The target is dihydrodipicolinate reductase from Rhodobacterales.

Target sequence: MKLSGFLKALAVGITLTVPAMAQQVGRITSEEVFRAYALNRLWLADGGQVEIFADGRLRADWGGRILNAQWQWDAQRQMMCREGDFDGAARPYECQIISLTETGMSISRFEGRGPTFRFVEAVE

Starting nanobody, numbered sequentially along the chain: QVQLVESGGGLVQAGDSLRLSCAASGRPSKYDMFGWFRQALGKEREFVAVIFWEVDVPYYTDSVKGRFTISRDNAKNTVYLQMNSLKPEDTAVYYCARRGGPPGRRRRPGGSYNYWGQGTQVTVSS

Folding the sequences together gives this model.
Amino acid sequence: MKLSGFLKALAVGITLTVPAMAQQVGRITSEEVFRAYALNRLWLADGGQVEIFADGRLRADWGGRILNAQWQWDAQRQMMCREGDFDGAARPYECQIISLTETGMSISRFEGRGPTFRFVEAVE
Amino acid sequence: QVQLVESGGGLVQAGDSLRLSCAASGRPSKYDMFGWFRQALGKEREFVAVIFWEVDVPYYTDSVKGRFTISRDNAKNTVYLQMNSLKPEDTAVYYCARRGGPPGRRRRPGGSYNYWGQGTQVTVSS
Repeated sequence: MKLSGFLKALAVGITLTVPAMAQQVGRITSEEVFRAYALNRLWLADGGQVEIFADGRLRADWGGRILNAQWQWDAQRQMMCREGDFDGAARPYECQIISLTETGMSISRFEGRGPTFRFVEAVE
Repeated sequence: QVQLVESGGGLVQAGDSLRLSCAASGRPSKYDMFGWFRQALGKEREFVAVIFWEVDVPYYTDSVKGRFTISRDNAKNTVYLQMNSLKPEDTAVYYCARRGGPPGRRRRPGGSYNYWGQGTQVTVSS
């Protein structure tokens, strides 16, 4: 099992302060809240960024690998769902849980069964 | 040019109620978001509640659920925090915050709120 980048830095004698993880405020369960909160903003994560556009486009950049997708809101699932292309490979239709956090937003893949990515809104 | 003016703070006893107001200069857009934060002496500022200007779906930190209610009055460009069953632990400076205007152009983490009021003191004695 490989250590994370923070643990590797500790192994070379450099002490890094790990930022506290933002706490969940609540799951976004309606399209109106999702549109009001998440759209047309630049969202920053460790190693990447995402923009979700009101016209149905979603673009993410993960270390130079580009996701270009179309999104829609699924009211029965209370999830944002998207389908597209990641770095030249098809990225199938997938629904994701979107939540407010104290500092931004989180996205949990595979209907919450997959990894969670945490974002902070870009500022000037 | 956007300004937020909090009012309604004061000294109350445990169990009392208090209503805070946050008057916004300038008309909010439908995508604007307003939050209440608080900072007790010697502690970090913490999230209390948030509401969206056009979508009446509030969110609360766990310690205030069931006691505090955030609301807004579109005609007055004002956001409220109704605080019931106050406890000494609620003692803090309360700040109104607003996310409005275009998104940031720089790639640095910061948080969503780009306008802050000066704060209003709430003190709850036993």

All structures and effects on binding described here come from computational prediction, not from laboratory measurement.

Is the P58T mutant likely to gain or lose affinity, given that the binder's Pro58, in CDR2, has no steady contact with the target? It is predicted to gain, and it becomes the reference, the design on which further changes are made. Thr58 makes no steady contact either, but binder Tyr31 now rests against target Ala36. The benefit may be indirect, perhaps because replacing proline frees the backbone between neighbours that do touch the target.

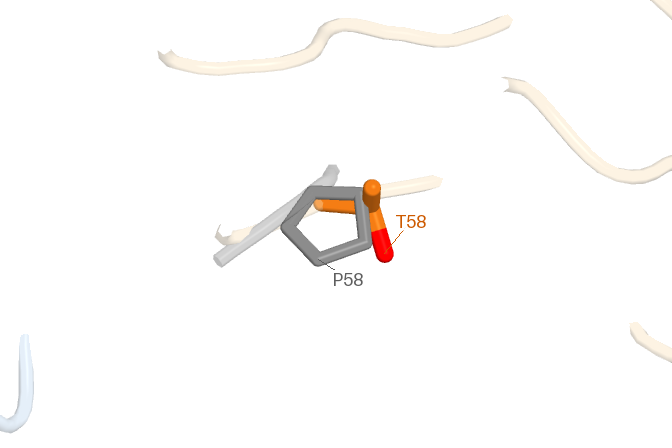
Close-up of P58T, with the old side chain gray and the new one orange; target residues, otherwise blue, are too distant to be drawn. Throughout, dashed lines are the polar contacts of just the one model drawn; the description keeps to bonds found in a majority of the models.

Y31F removes the hydroxyl from the CDR1 tyrosine that lies against target Ala36. Is this mutant a stronger binder than the reference? No, it is predicted to be equivalent, and the change is not kept. Phe31 meets the same alanine, which suggests that the hydroxyl adds little. Elsewhere, binder Arg105 gains a salt bridge to target Glu51, while binder Arg106 stops packing against target Glu124.

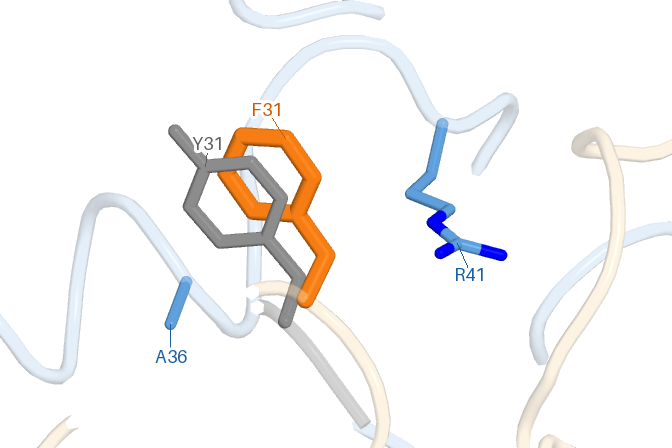
Y31F, shown with target Ala36 and Arg41.

M33F+F52A+R106M alters all three CDRs. Binder Met33 touches target Tyr37, binder Phe52 covers target Val33, Ala36, Tyr37 and Leu100, and binder Arg106 pairs its backbone with target Val123 and leans on Glu124. Is the combination good or bad for binding? Neither, by prediction, so the reference stays. Ala52 loses steady contact, but Phe33 reaches target Ala36, Tyr37 and Leu100, so the new ring may stand in for the lost one. Met106 keeps the arginine's contacts.

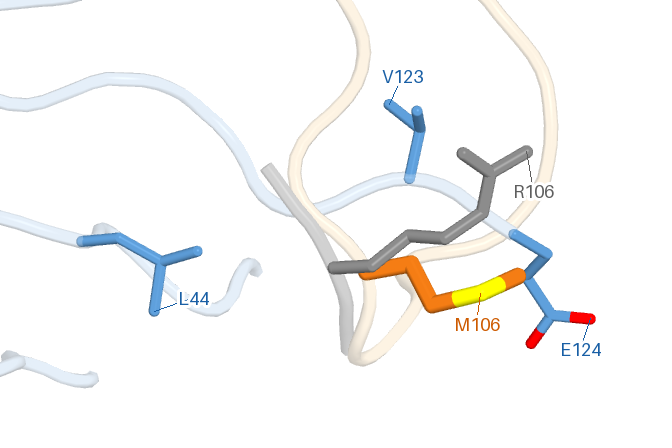
R106M, shown with target Leu44, Val123 and Glu124.

G101R+R108Y+G110L falls within CDR3, where Gly101 grazes target Arg41, binder Arg108 lies against target Val123, and binder Gly110 has no lasting contact. Should we worry about these changes? Yes, binding is predicted to worsen, and they are dropped. Arg101 still only grazes the target, and Tyr108 and Leu110 find no steady partner. The binder shifts, losing the backbone hydrogen bond between its Arg106 and target Val123 while forming hydrogen bonds elsewhere. Replacing flexible glycines may reshape the loop, though no single change can be blamed.

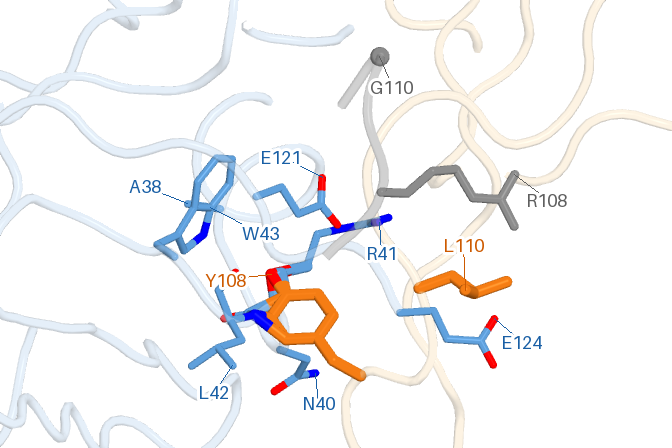
R108Y and G110L, with the old binder laid onto the new pose, near target residues including Arg41, Trp43 and Glu121.

Y31D+V55I+R106D replaces binder residues that touch target Ala36, Glu32, and Val123 and Glu124, respectively. Is this mutant worse at binding than the reference? No, it is predicted to be better, and it becomes the reference. Asp31 only brushes target Ala36, while the larger Ile55 adds a hydrophobic contact with target Val33. Asp106 keeps the earlier contacts and also packs against target Val123, and binder Arg105 gains a salt bridge to target Glu51. The added packing plausibly helps, but the contributions cannot be separated.

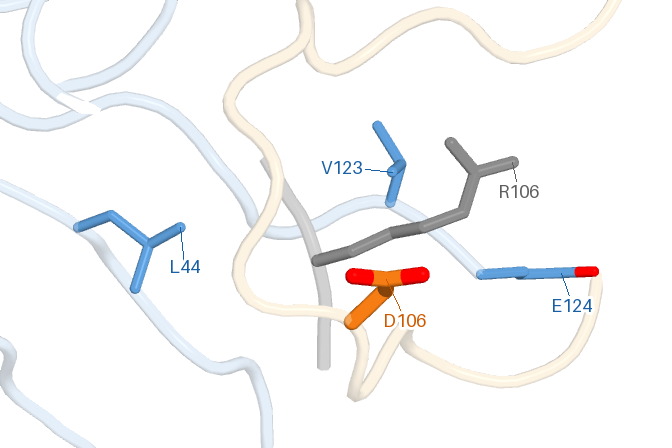
R106D, shown with target Leu44, Val123 and Glu124.

F52L+R99N+G104E changes the binder's Phe52, which covers the hydrophobic patch around target Tyr37, along with its Arg99 and Gly104. The glycine only skims the target. The arginine hydrogen-bonds to the backbone of target Ala36 and Tyr37, lies against Tyr37 and Arg41, and forms a salt bridge with Glu121. Is affinity likely to rise or fall? It is predicted to fall sharply, so the reference stands. The mutant cannot be placed reliably on the target. One possible reason is that asparagine has neither arginine's reach nor its charge.

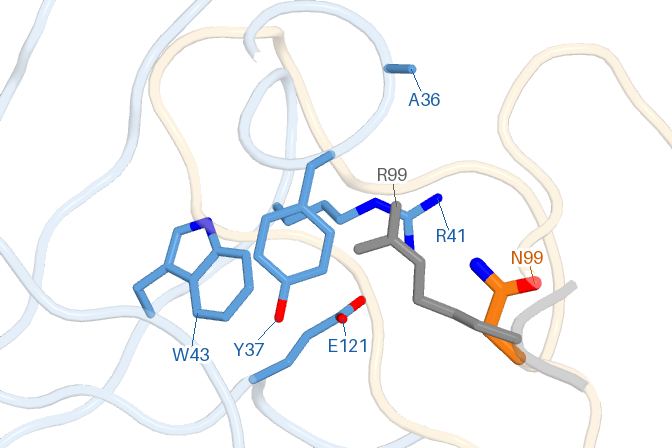
R99N laid onto the earlier design's pose, with target Ala36, Tyr37, Arg41, Trp43 and Glu121.

Y59L+R105K+P109I replaces Tyr59 of CDR2, which sits against target Val25, Gly26 and Leu100 and hydrogen-bonds to the backbone of Arg27. In CDR3, Arg105 bonds with target Glu51 and the Val123 backbone, and binder Pro109 touches target Val120. Does this mutant bind more strongly than the reference? No, predicted binding is far weaker, and it is discarded. Leu59 retains target Val25 and Leu100, but its side chain cannot hydrogen-bond, while Lys105 and Ile109 hardly reach the target. Losing polar contacts in both loops probably contributes.

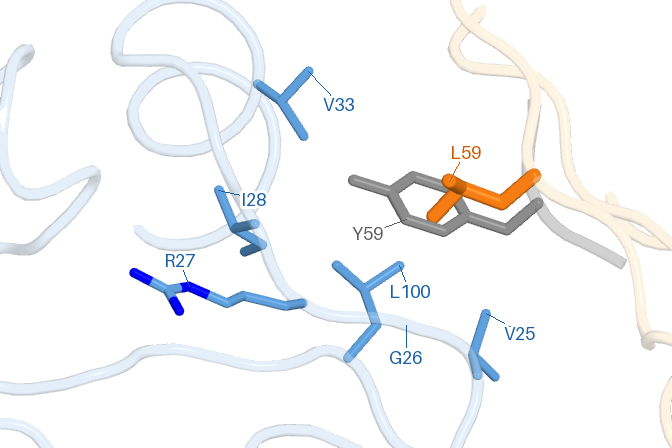
Y59L, shown with target Val25, Gly26, Arg27, Ile28, Val33 and Leu100.

P103N+G104Y+D106F rewrites the middle of CDR3. Binder Pro103 rests on target Asn40 and Arg41, binder Gly104 makes only glancing contact, and binder Asp106 meets target Val123 and Glu124. Good or bad for binding? Neither, as modelled, and the changes are not kept. None of the new residues holds a steady contact, but binder Gly100 and Pro102 engage target Arg41. The loop seems able to trade one set of contacts for another.

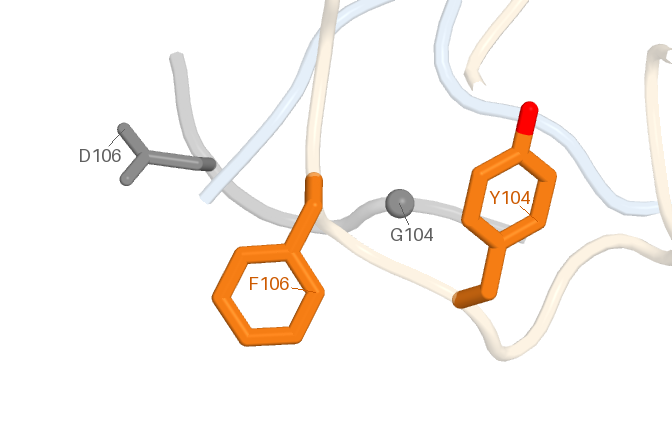
D106F and G104Y, with the old binder laid onto the new pose and no target residue near enough to draw.

D31S+Y59G+R108N replaces the binder's Asp31 and Arg108, both at the fringe of the interface, and its Tyr59, which lies along target Val25 to Arg27. Is there reason to fear for binding? Yes, it is predicted to be much worse, and the reference is retained. No dependable bound arrangement emerges, so there are no new contacts to read. Removing the tyrosine's ring and hydroxyl is the likeliest cause, since the other replaced residues touch so little.

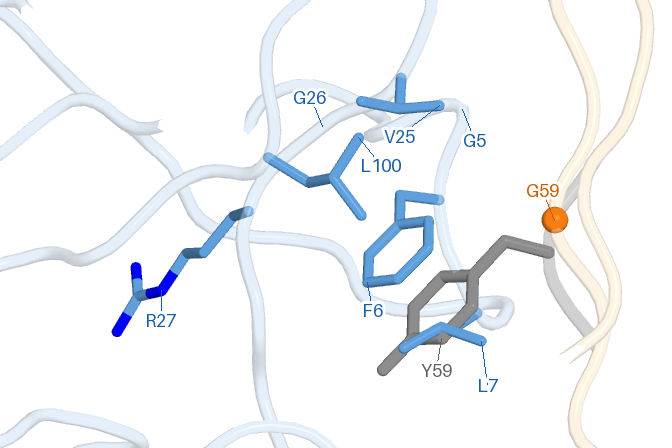
Y59G, shown with target residues including Val25, Gly26, Arg27 and Leu100.

F52L+R99N+G104K removes the binder's Phe52 from the target's hydrophobic patch and its Arg99 from target Tyr37 and Glu121, and puts lysine at the loosely touching Gly104. Is this mutant worse than the reference? Yes, it is predicted to bind far worse, and it is set aside. Its position on the target is uncertain. Opposite charges at binder position 104 fare alike, which points toward the shared F52L+R99N pair. Since Phe52 can be spared alongside M33F, R99N is the stronger suspect.

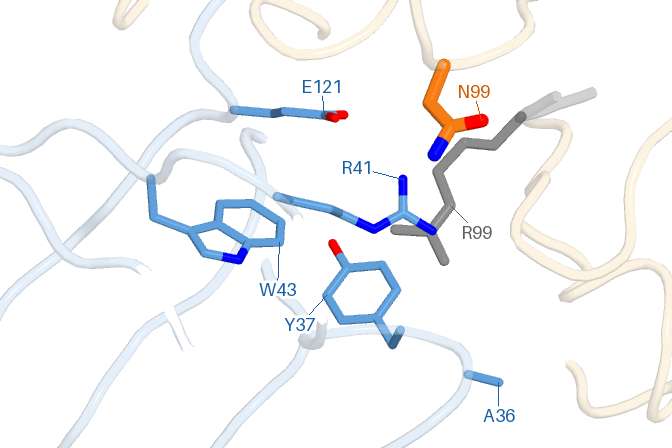
R99N, shown with target Ala36, Tyr37, Arg41, Trp43 and Glu121.

Y59W+R108I+N114Y enlarges the binder's Tyr59, which bonds to the backbone of target Arg27, and replaces its marginally touching Arg108 and unengaged Asn114. Should we expect a gain or a loss of affinity? A loss is predicted, so the reference holds. Trp59 keeps the packing and adds target Val33, but lacks the hydrogen bond. Tyr114 bonds to target Glu121, and the binder shifts, taking its Phe52 away from target Leu100. Aromatic bulk alone may not substitute for tyrosine's well-placed hydroxyl.

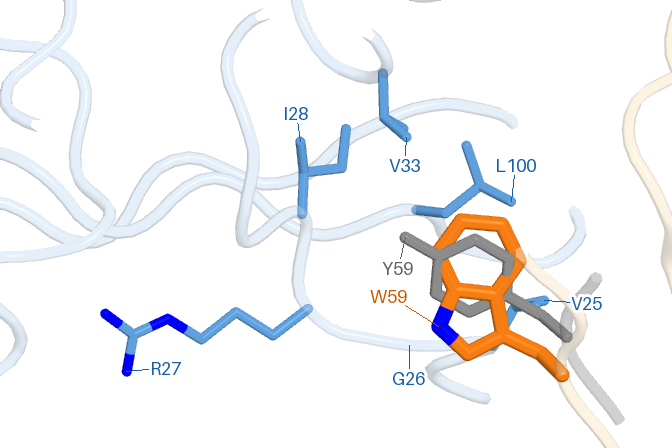
Y59W, shown with target Val25, Gly26, Arg27, Ile28, Val33 and Leu100.

G104R+D106R+N114D redistributes charge in CDR3. Of the old residues, only Asp106 makes firm contact, with target Val123 and Glu124. Is this a stronger binder than the reference? No, computed binding is about the same, and the changes are left behind. Arg106 forms a salt bridge with target Glu51 and touches Leu42 and Ala122, while binder Arg107 takes up backbone pairing with target Val123. Binder Arg104 and Asp114 touch little or nothing. Gains and losses appear to cancel.

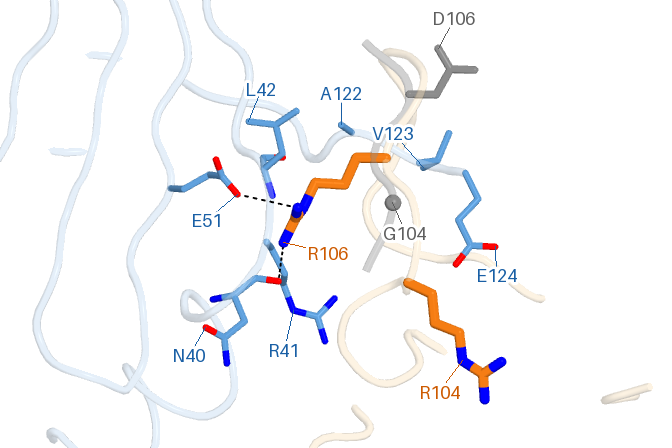
D106R and G104R, shown with target residues including Leu42, Glu51, Ala122, Val123 and Glu124.

D106R+G111S+S112V replaces binder Asp106, paired with target Val123; binder Gly111, which just brushes the target; and binder Ser112, which hydrogen-bonds to target Glu121. Is that good or bad for binding? Good, according to the prediction, and this mutant becomes the reference. Val112 settles against target Trp43, while Arg106 and Ser111 of the binder make only faint contact. The binder shifts, bringing its Arg107 against target Glu121. Matching a small hydrophobic side chain to the tryptophan ring is a plausible source of the gain, although S112V is not tested alone.

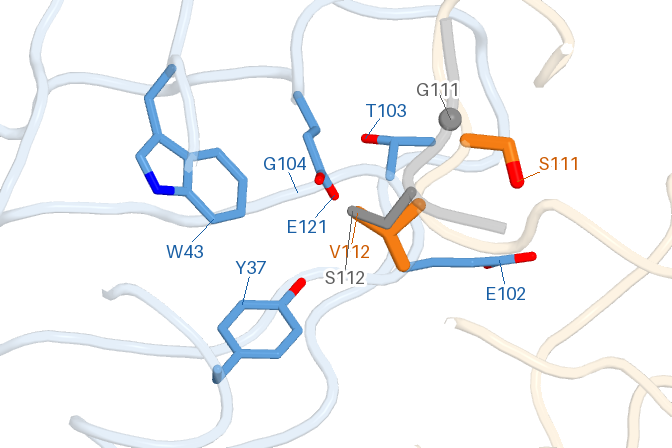
S112V and G111S, shown with target residues including Tyr37, Trp43, Thr103 and Glu121.

F52K+Y59M+R107V replaces the CDR2 rings that cover the target's hydrophobic patch and its Val25 to Arg27 stretch, together with binder Arg107, which bonds to target Glu121 and the Ala122 backbone. Might this wreck binding? Yes, a large loss is predicted, and the mutant is dropped. In a shifted pose, Lys52 still meets target Ala36 and Tyr37 but brings positive charge near Arg41. The binder's Met59 and Val107 find hydrophobic contacts without the former polar bonds. Both repulsion and lost bonds could contribute.

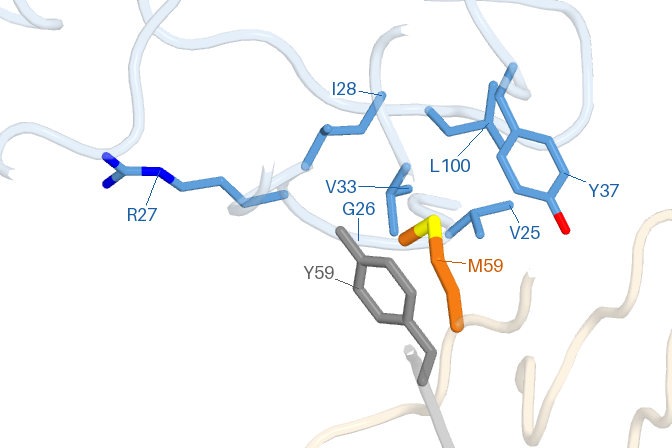
Y59M, shown with target residues including Gly26, Arg27, Ile28, Val33 and Leu100.

Does M33I, which replaces the CDR1 methionine lying against target Tyr37, bind worse than the reference? No, it is predicted to be equivalent, and methionine stays. Ile33 touches the same tyrosine. Together with the earlier phenylalanine, this suggests that the position accepts hydrophobic side chains of several shapes.

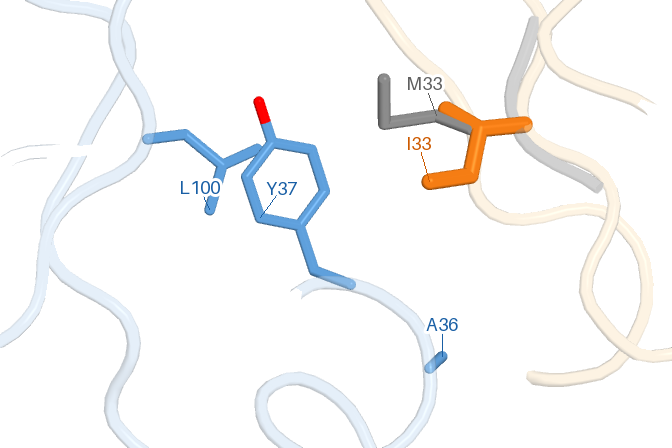
M33I, shown with target Ala36, Tyr37 and Leu100.

I55V+R99Y+V112H alters binder Ile55, on target Glu32 and Val33; binder Arg99, bonded to target Tyr37 and Glu121; and binder Val112, on target Trp43. Is the mutant likely to gain or lose affinity? It is predicted to lose a great deal, and it is not kept. The pose moves and Val55 scarcely reaches the target. Tyr99 hydrogen-bonds to target Arg41 and Glu121 but cannot form a salt bridge, and binder His112 meets target Tyr37 and Thr103 instead of Trp43. The new hydrogen bonds apparently do not repay the lost charge pairing and packing.

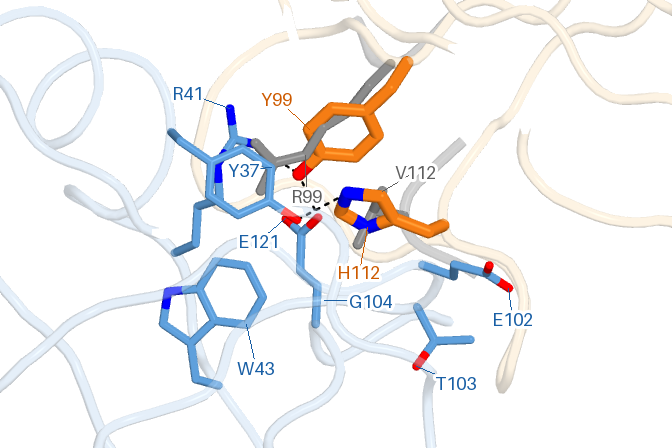
R99Y and V112H, shown with target residues including Tyr37, Arg41, Trp43, Thr103 and Glu121.

The best design overall carries Y31D+V55I+P58T+G111S+S112V, with position 106 back at its original arginine. It is predicted to bind far better than the starting nanobody, and its interface is modelled with confidence.

Final sequence: QVQLVESGGGLVQAGDSLRLSCAASGRPSKDDMFGWFRQALGKEREFVAVIFWEIDVTYYTDSVKGRFTISRDNAKNTVYLQMNSLKPEDTAVYYCARRGGPPGRRRRPGSVYNYWGQGTQVTVSS

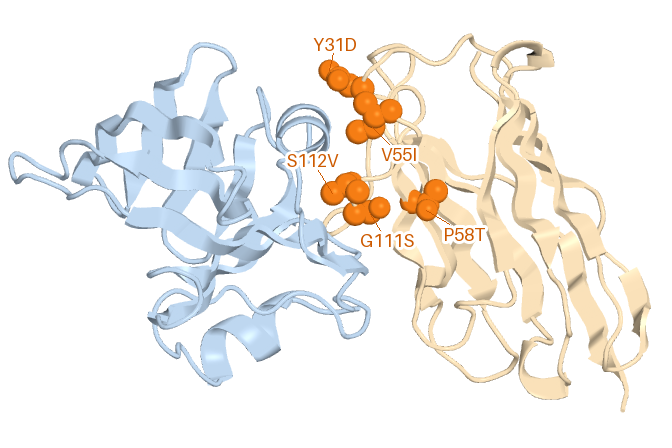
The whole final complex, with the target pale blue, the binder pale orange and the side chains that differ from the start as orange spheres.

For this target, the predictions favor hydrophobic cover over its Val33, Ala36, Tyr37 and Leu100. The binder supplies this through an aromatic ring at position 52, or possibly 33, supported by Met33, Ile55 and Val57. They also favor tyrosine at binder position 59, whose hydroxyl reaches the backbone of target Arg27, and arginine at 99, which links the backbone of target Tyr37 to Glu121. In the best design, binder Arg107 shares that glutamate, binder Val112 meets target Trp43, and framework Phe47 rests on target Val25 and Glu102.

The predictions argue against replacing binder Tyr59 or Arg99: every mutant that does so fares worse, although each carries other changes too. More tentatively, they discourage positive charge at binder position 52 and bulky replacements for the glycines at 101 and 110. Binder positions 31, 103, 104 and 106 appear to leave the most room for variety.